Nanobody design against a Thermoplasma DUF3303 protein

The target is a DUF3303 domain-containing protein from Thermoplasma. The site is a helix and the neighboring strand, along with nearby loops, and the binder is a 125-residue nanobody (VHH).

Target sequence: MAFVIFKSKGDDENAINNFLQEDRVSRMTVLKRDGSMYGEDGTIYLFEGNDEAVNYVKSIKPASMVELDSKEAEKIYRKIKEENDNAEEGMGFVFG

Starting nanobody: QVQLVESGGGLVQAGGSLRLSCAASGRTSNLYAMGWFRQAPGKEREFVAAIRLRSGSTYYADSVKGRFTISRDNAKNTVYLQMNSLKPEDTAVYYCAATIIRDTPVRKPSDYLYWGQGTQVTVSS

Backbone model:
Amino acid sequence: MAFVIFKSKGDDENAINNFLQEDRVSRMTVLKRDGSMYGEDGTIYLFEGNDEAVNYVKSIKPASMVELDSKEAEKIYRKIKEENDNAEEGMGFVFG
Amino acid sequence: QVQLVESGGGLVQAGGSLRLSCAASGRTSNLYAMGWFRQAPGKEREFVAAIRLRSGSTYYADSVKGRFTISRDNAKNTVYLQMNSLKPEDTAVYYCAATIIRDTPVRKPSDYLYWGQGTQVTVSS
Repeated sequence: MAFVIFKSKGDDENAINNFLQEDRVSRMTVLKRDGSMYGEDGTIYLFEGNDEAVNYVKSIKPASMVELDSKEAEKIYRKIKEENDNAEEGMGFVFG
Repeated sequence: QVQLVESGGGLVQAGGSLRLSCAASGRTSNLYAMGWFRQAPGKEREFVAAIRLRSGSTYYADSVKGRFTISRDNAKNTVYLQMNSLKPEDTAVYYCAATIIRDTPVRKPSDYLYWGQGTQVTVSS
């Protein structure tokens, strides 16, 4: 299972929504987080899929989204996976 | 690639009931959550209810809790909003929404990617 994390400042909502609705992108697992929880400005988006799918989303991402450095992305990915092990689908943990 | 079609809106007297339906079509297999929002004239769109499609967990705005029930029929890719004990302040256009984004709070309009056209609910005194 490969992954990539992008960040955005949240000021390109229409382009990001179109990107998330793209046929191949919408087949991936996508998570959205407030970046401040992870030391990043704006909003972060985590995409999981096979290597081909991850390479595809990198190739078509909106210009307003910036791919995180691989070391930083791995740290954030690990934190998110720890949260998911403890969260929602079985436990009901809600922000907002 | 996902279309949402609401139905079941209309005019009803205060104290009455109405059931809204939202049918999802297209690429629905990756949908994480569906919900209902409403917007009265001159007001912001507000959260009403949501359901996470895999777990069945439900969420309600305080203003409708105990009166409205959201449910799903996964075989039909449809969610329902049963609205009981309706009040004039429930008058609004009701929008169905859906998202593929996992682990969202499900209460924010910005986390929903797909929206229906809306169905009018009018509650007369």

Numbering is sequential along each chain and follows no antibody scheme. Target residues are labeled as such, and all others belong to the binder. All structures and binding outcomes here are computational predictions, not experimental measurements.

At the start, CDR3 lies along target V30–R33 and reaches target L20 and Q21 on the helix. CDR1 sits near target S26–M28, and R52 of CDR2 pairs with target E88. Each step applies mutations to the template, meaning the best design so far.

1. Given I100V and S110K in CDR3, the variant is expected to fall far short of the template in binding. I100 rests against target S26 and V30, while S110 only grazes target E13 and K32. Valine offers less hydrophobic surface and lysine adds charge, but the variant cannot be placed reliably on the target, so the contacts do not show which matters.

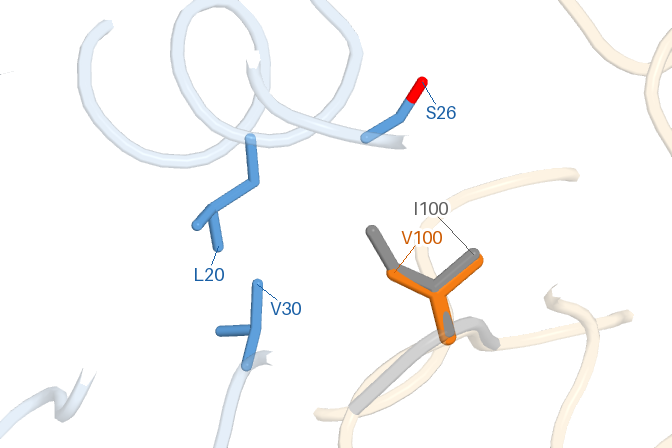
I100V near target L20, S26 and V30, with the old side chain gray, the new one orange and target residues blue. Here and below, any dashes link polar atoms that lie close in one sampled model; the discussion ignores those that don't recur across predictions.

2. The predicted binding call for S57G, D103P and L113F is a large loss. In the template, S57 of CDR2 has no lasting contact, D103 forms a salt bridge with target R33, and L113 lies against target L20 and Q21. The variant's placement is uncertain. Proline may constrain CDR3, or phenylalanine may crowd the helix.

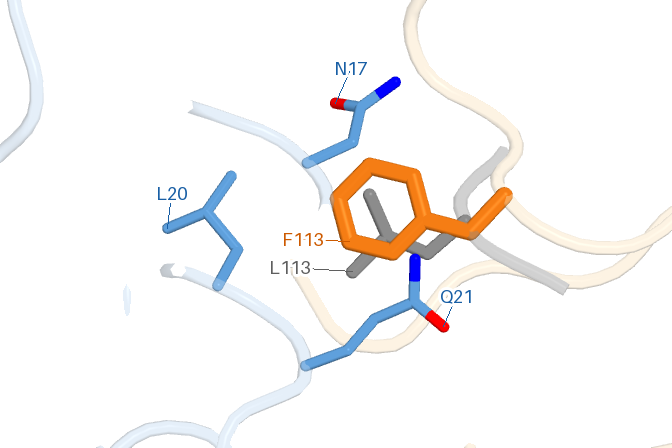
L113F near target N17, L20 and Q21.

3. With Y32K, S57R and Y114H, the complex is predicted to bind much less tightly than the template. Y32 of CDR1 brushes target E88 and E89, and Y114 of CDR3 leans on target Q21. The mutations remove both tyrosines and add positive charge, but no dependable arrangement emerges to explain the drop.

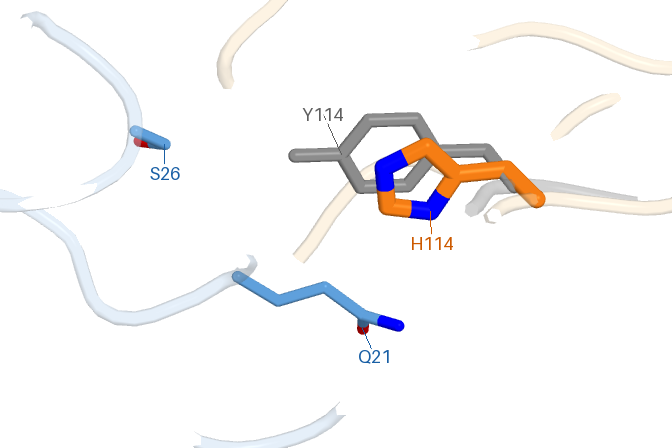
Y114H near target Q21 and S26.

4. D103S and K108R on the binder: predicted binding is up, and this variant becomes the template. Serine gives up the salt bridge to target R33, the hydrogen bond to target N84 and the contact with target L31. R108 comes close to the like-charged target K32. Neither looks helpful locally, but the binder shifts, and R102 gains contact with target T29 and L31 and a backbone hydrogen bond with target K32. Better pairing with the strand plausibly outweighs the losses.

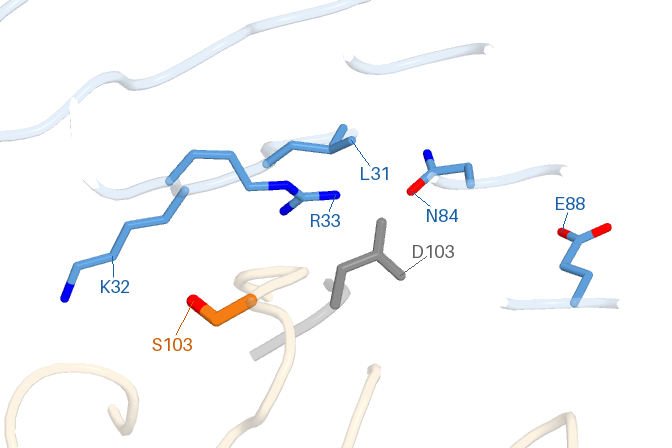
D103S near target L31, K32, R33, N84 and E88.

5. R52K with R102E lowers the predicted affinity. R52 has no stable contact in this template, and K52 just reaches target F93. E102 keeps the backbone hydrogen bonds to target V30, K32 and R33 and still touches target L31, but it loses target T29. The shorter, oppositely charged side chain may cover the strand less well.

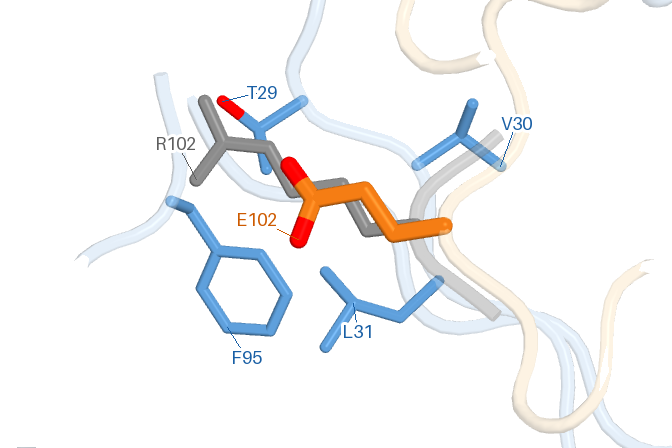
R102E near target T29, V30, L31 and F95.

6. Following S103A and S110K, the complex shows about the same predicted binding, and the template stays. Alanine, like serine, makes only slight contact at 103. K110 trades a backbone hydrogen bond to target K32 for contact with target E13. D111 settles against target K32, while L113 loses its backbone bond to target Q21. These changes may cancel. Lysine at 110 is tolerated here, which casts some suspicion on I100V in step 1, although the template differs.

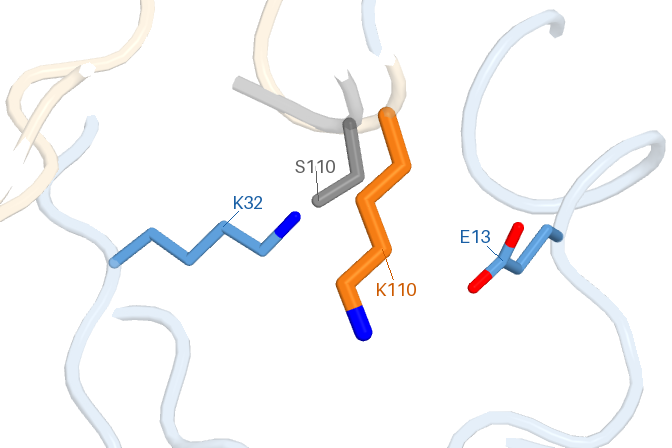
S110K near target E13 and K32.

7. Given S110R and Y114D, binding is expected to be far weaker than the template's. R110 forms a salt bridge with target E13, but it loses the backbone bond to target K32 and sits near that residue's positive charge. D114 replaces the ring's contact with target Q21 by a hydrogen bond, and framework Q1 loses its own bond to that residue. The new polar contacts apparently fail to repay what is lost.

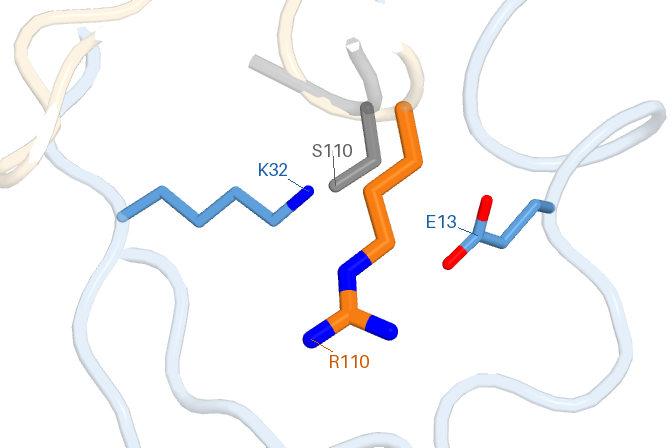
S110R near target E13 and K32.

8. For R27K and N30D in CDR1, the modeled call is a large loss. K27 keeps the salt bridge to target D23. N30 hydrogen-bonds to the backbone of target S26 and M28 and touches target R27, whereas D30 hardly engages. Aspartate lacks the amide that lets asparagine donate to backbone carbonyls, making it the likelier cause.

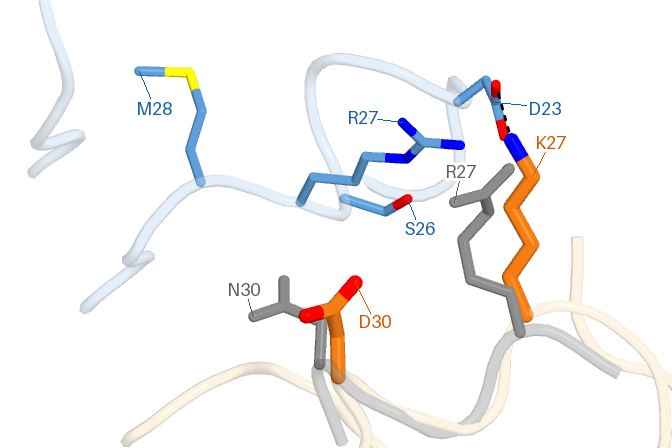
R27K and N30D near target D23, S26, R27 and M28.

9. The complex carrying S57D and R102L is predicted to bind much more loosely than the template. Position 57 stays clear of the target. L102 retains the backbone bonds and the contact with target L31, exchanging target T29 for target F95. The binder shifts, and N30 loses its bond to target M28. A more hydrophobic side chain does not appear to be enough at 102, though the added charge at 57 could also contribute.

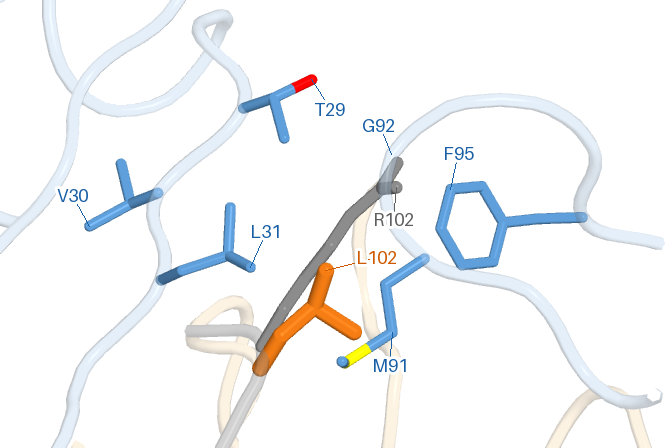
R102L near target T29, V30, L31, M91, G92 and F95.

10. Y59E and L113I on the binder: computed binding is up, and both are carried forward. E59 in CDR2 drops a faint contact with target F93. I113 touches target N17, L20 and Q21 and keeps the backbone bond to target Q21, just as leucine does. A shift moves R108 away from target K32, which may ease repulsion, but the contacts otherwise say little about the gain.

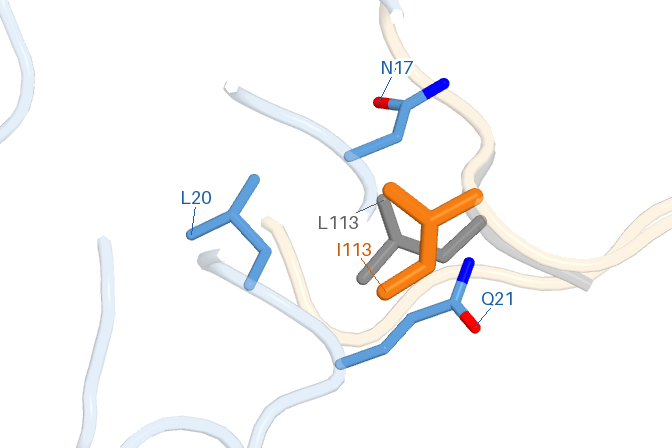
L113I near target N17, L20 and Q21.

11. Together, I100F, R102Y and R108Y reduce the predicted affinity. F100 extends to target L20, Y102 adds target M91 to the arginine's contacts, and Y108 finds no lasting partner. However, the binder moves, breaking the bonds from N30 to target M28 and from I113 to target Q21. The rings may gain surface at the expense of fit elsewhere, and none can be blamed individually.

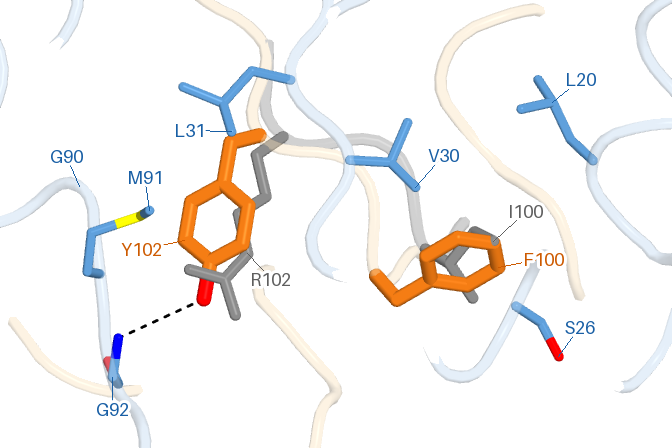
R102Y and I100F near target L20, S26, V30, L31 and G90–G92.

12. Following I100Y, S110T and I113L, the complex shows improved predicted binding and becomes the template. Y100 covers target L20, S26 and V30, as phenylalanine does, and also hydrogen-bonds to the backbone of target L20. T110 keeps the backbone bond to target K32 but drops serine's other contacts, and 113 returns to leucine. As the binder shifts, T104 pairs with the backbone of target K32, I101 meets target V30 and R54 meets target V94, while N30 releases target M28. A tyrosine bridging helix and strand is a plausible source of the gain.

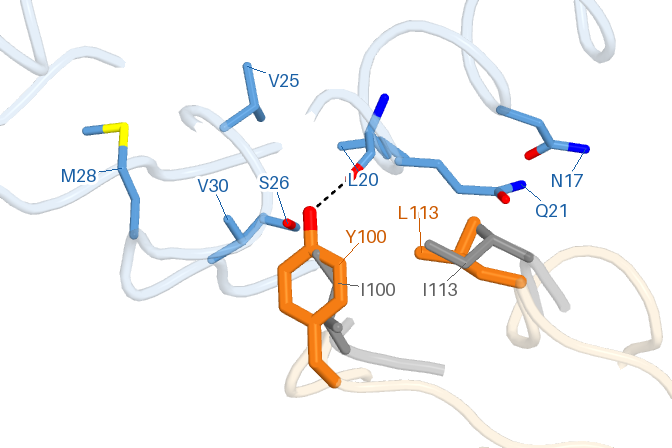
I100Y and I113L near target N17, L20, Q21, V25, S26, M28 and V30.

13. Given Y100T and T110S, the variant is expected to fall short of the template. S110 preserves the backbone bond to target K32. T100 loses target L20 and S26 and only skims target V30. Threonine has a hydroxyl but seems too short to span the gap, which points to position 100 as the cause.

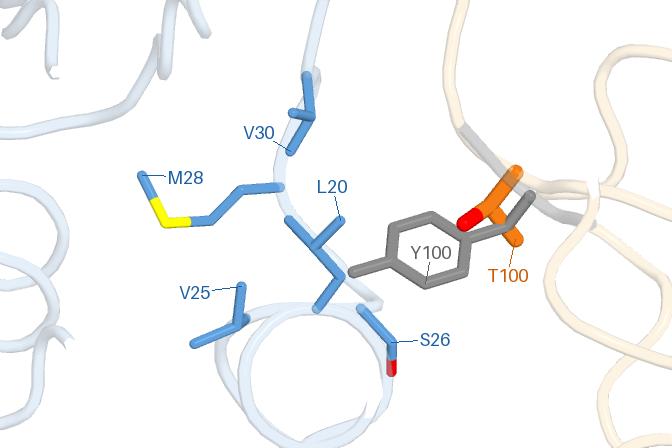
Y100T near target L20, V25, S26, M28 and V30.

14. The predicted call for R54F and S55T in CDR2 is essentially no change, so the template is kept. F54 swaps arginine's contact with target V94 for glancing contacts along target M91–V94. Position 55 has no regular partner in either form. This edge of the interface seems tolerant.

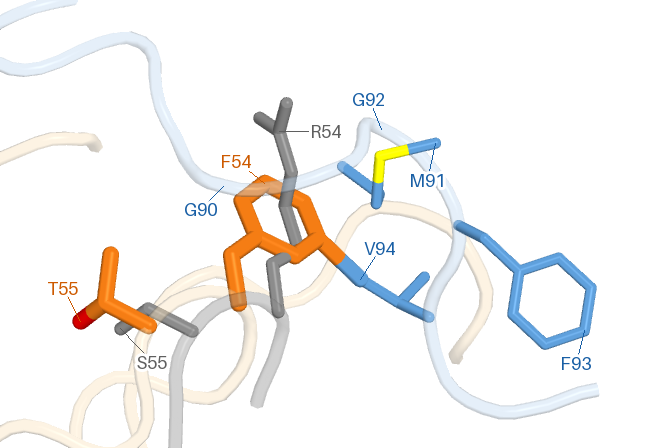
R54F and S55T near target G90–V94.

15. With Y100S, R102I and T110D, the modeled complex binds far less tightly than the template. S100 loses nearly all of the tyrosine's contacts, and I102 trades target T29 for target F93. D110 gains a salt bridge with target K32 but lies against the like-charged target E13. T104 lets go of target K32 and R33. Weaker anchoring on both helix and strand probably outweighs the new ion pair.

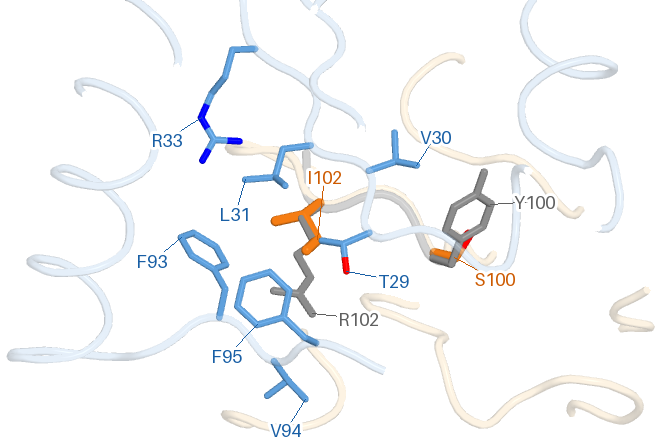
R102I and Y100S near target T29, V30, L31, R33 and F93–F95.

16. R27G, Y100G and R102H on the binder: predicted binding is sharply down. G27 forfeits the salt bridge to target D23 and the hydrogen bond to target S26, and G100 has no side chain to reach the helix. H102 keeps its backbone bonds but loses target T29, and T104 no longer pairs with target K32. Several anchors go at once, so their shares cannot be separated.

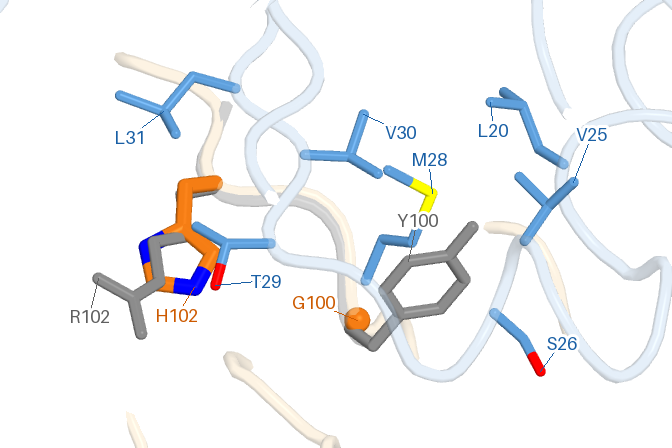
R102H and Y100G near target L20, V25, S26 and M28–L31.

The best design is the one from step 12. It carries Y59E, I100Y, D103S, K108R and S110T, has a confidently modeled interface and is predicted to bind far better than the starting nanobody.

Final nanobody: QVQLVESGGGLVQAGGSLRLSCAASGRTSNLYAMGWFRQAPGKEREFVAAIRLRSGSTEYADSVKGRFTISRDNAKNTVYLQMNSLKPEDTAVYYCAATYIRSTPVRRPTDYLYWGQGTQVTVSS

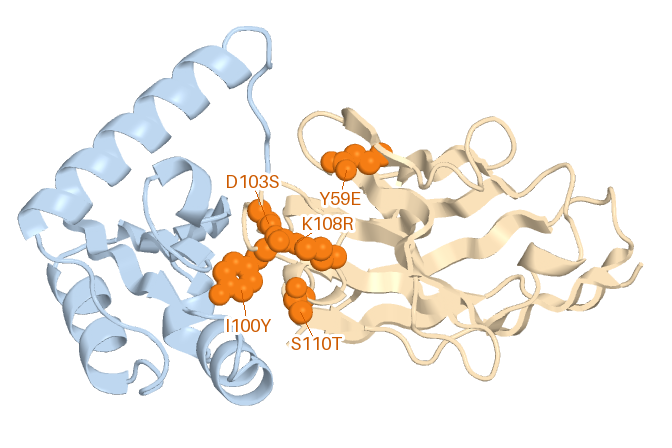
The final complex, with the target pale blue, the binder pale orange and side chains that differ from the start as orange spheres.

The predictions favor a CDR3 that pairs with the target strand through the backbones of R102 and T104 while also gripping the helix. They favor tyrosine at 100, where a ring can cover target L20, S26 and V30 and a hydroxyl can reach the helix backbone, with I101 alongside. Arginine is preferred at 102 and a small residue at 103. Threonine or serine suits 110, next to D111 and its salt bridge with target K32. Leucine or isoleucine at 113 and tyrosine at 114 lie against the helix. In CDR1, R27 pairs with target D23, and N30 bonds to the backbone of target S26.

The models argue against small side chains at 100, aspartate at 30, and replacing R102 or Y114. They also discourage adding arginine or aspartate at 110 for a salt bridge, since the oppositely charged target E13 and K32 both lie close by. Positions 54 and 55 appear more forgiving. Every step changes more than one residue, so these preferences are inferred from combinations.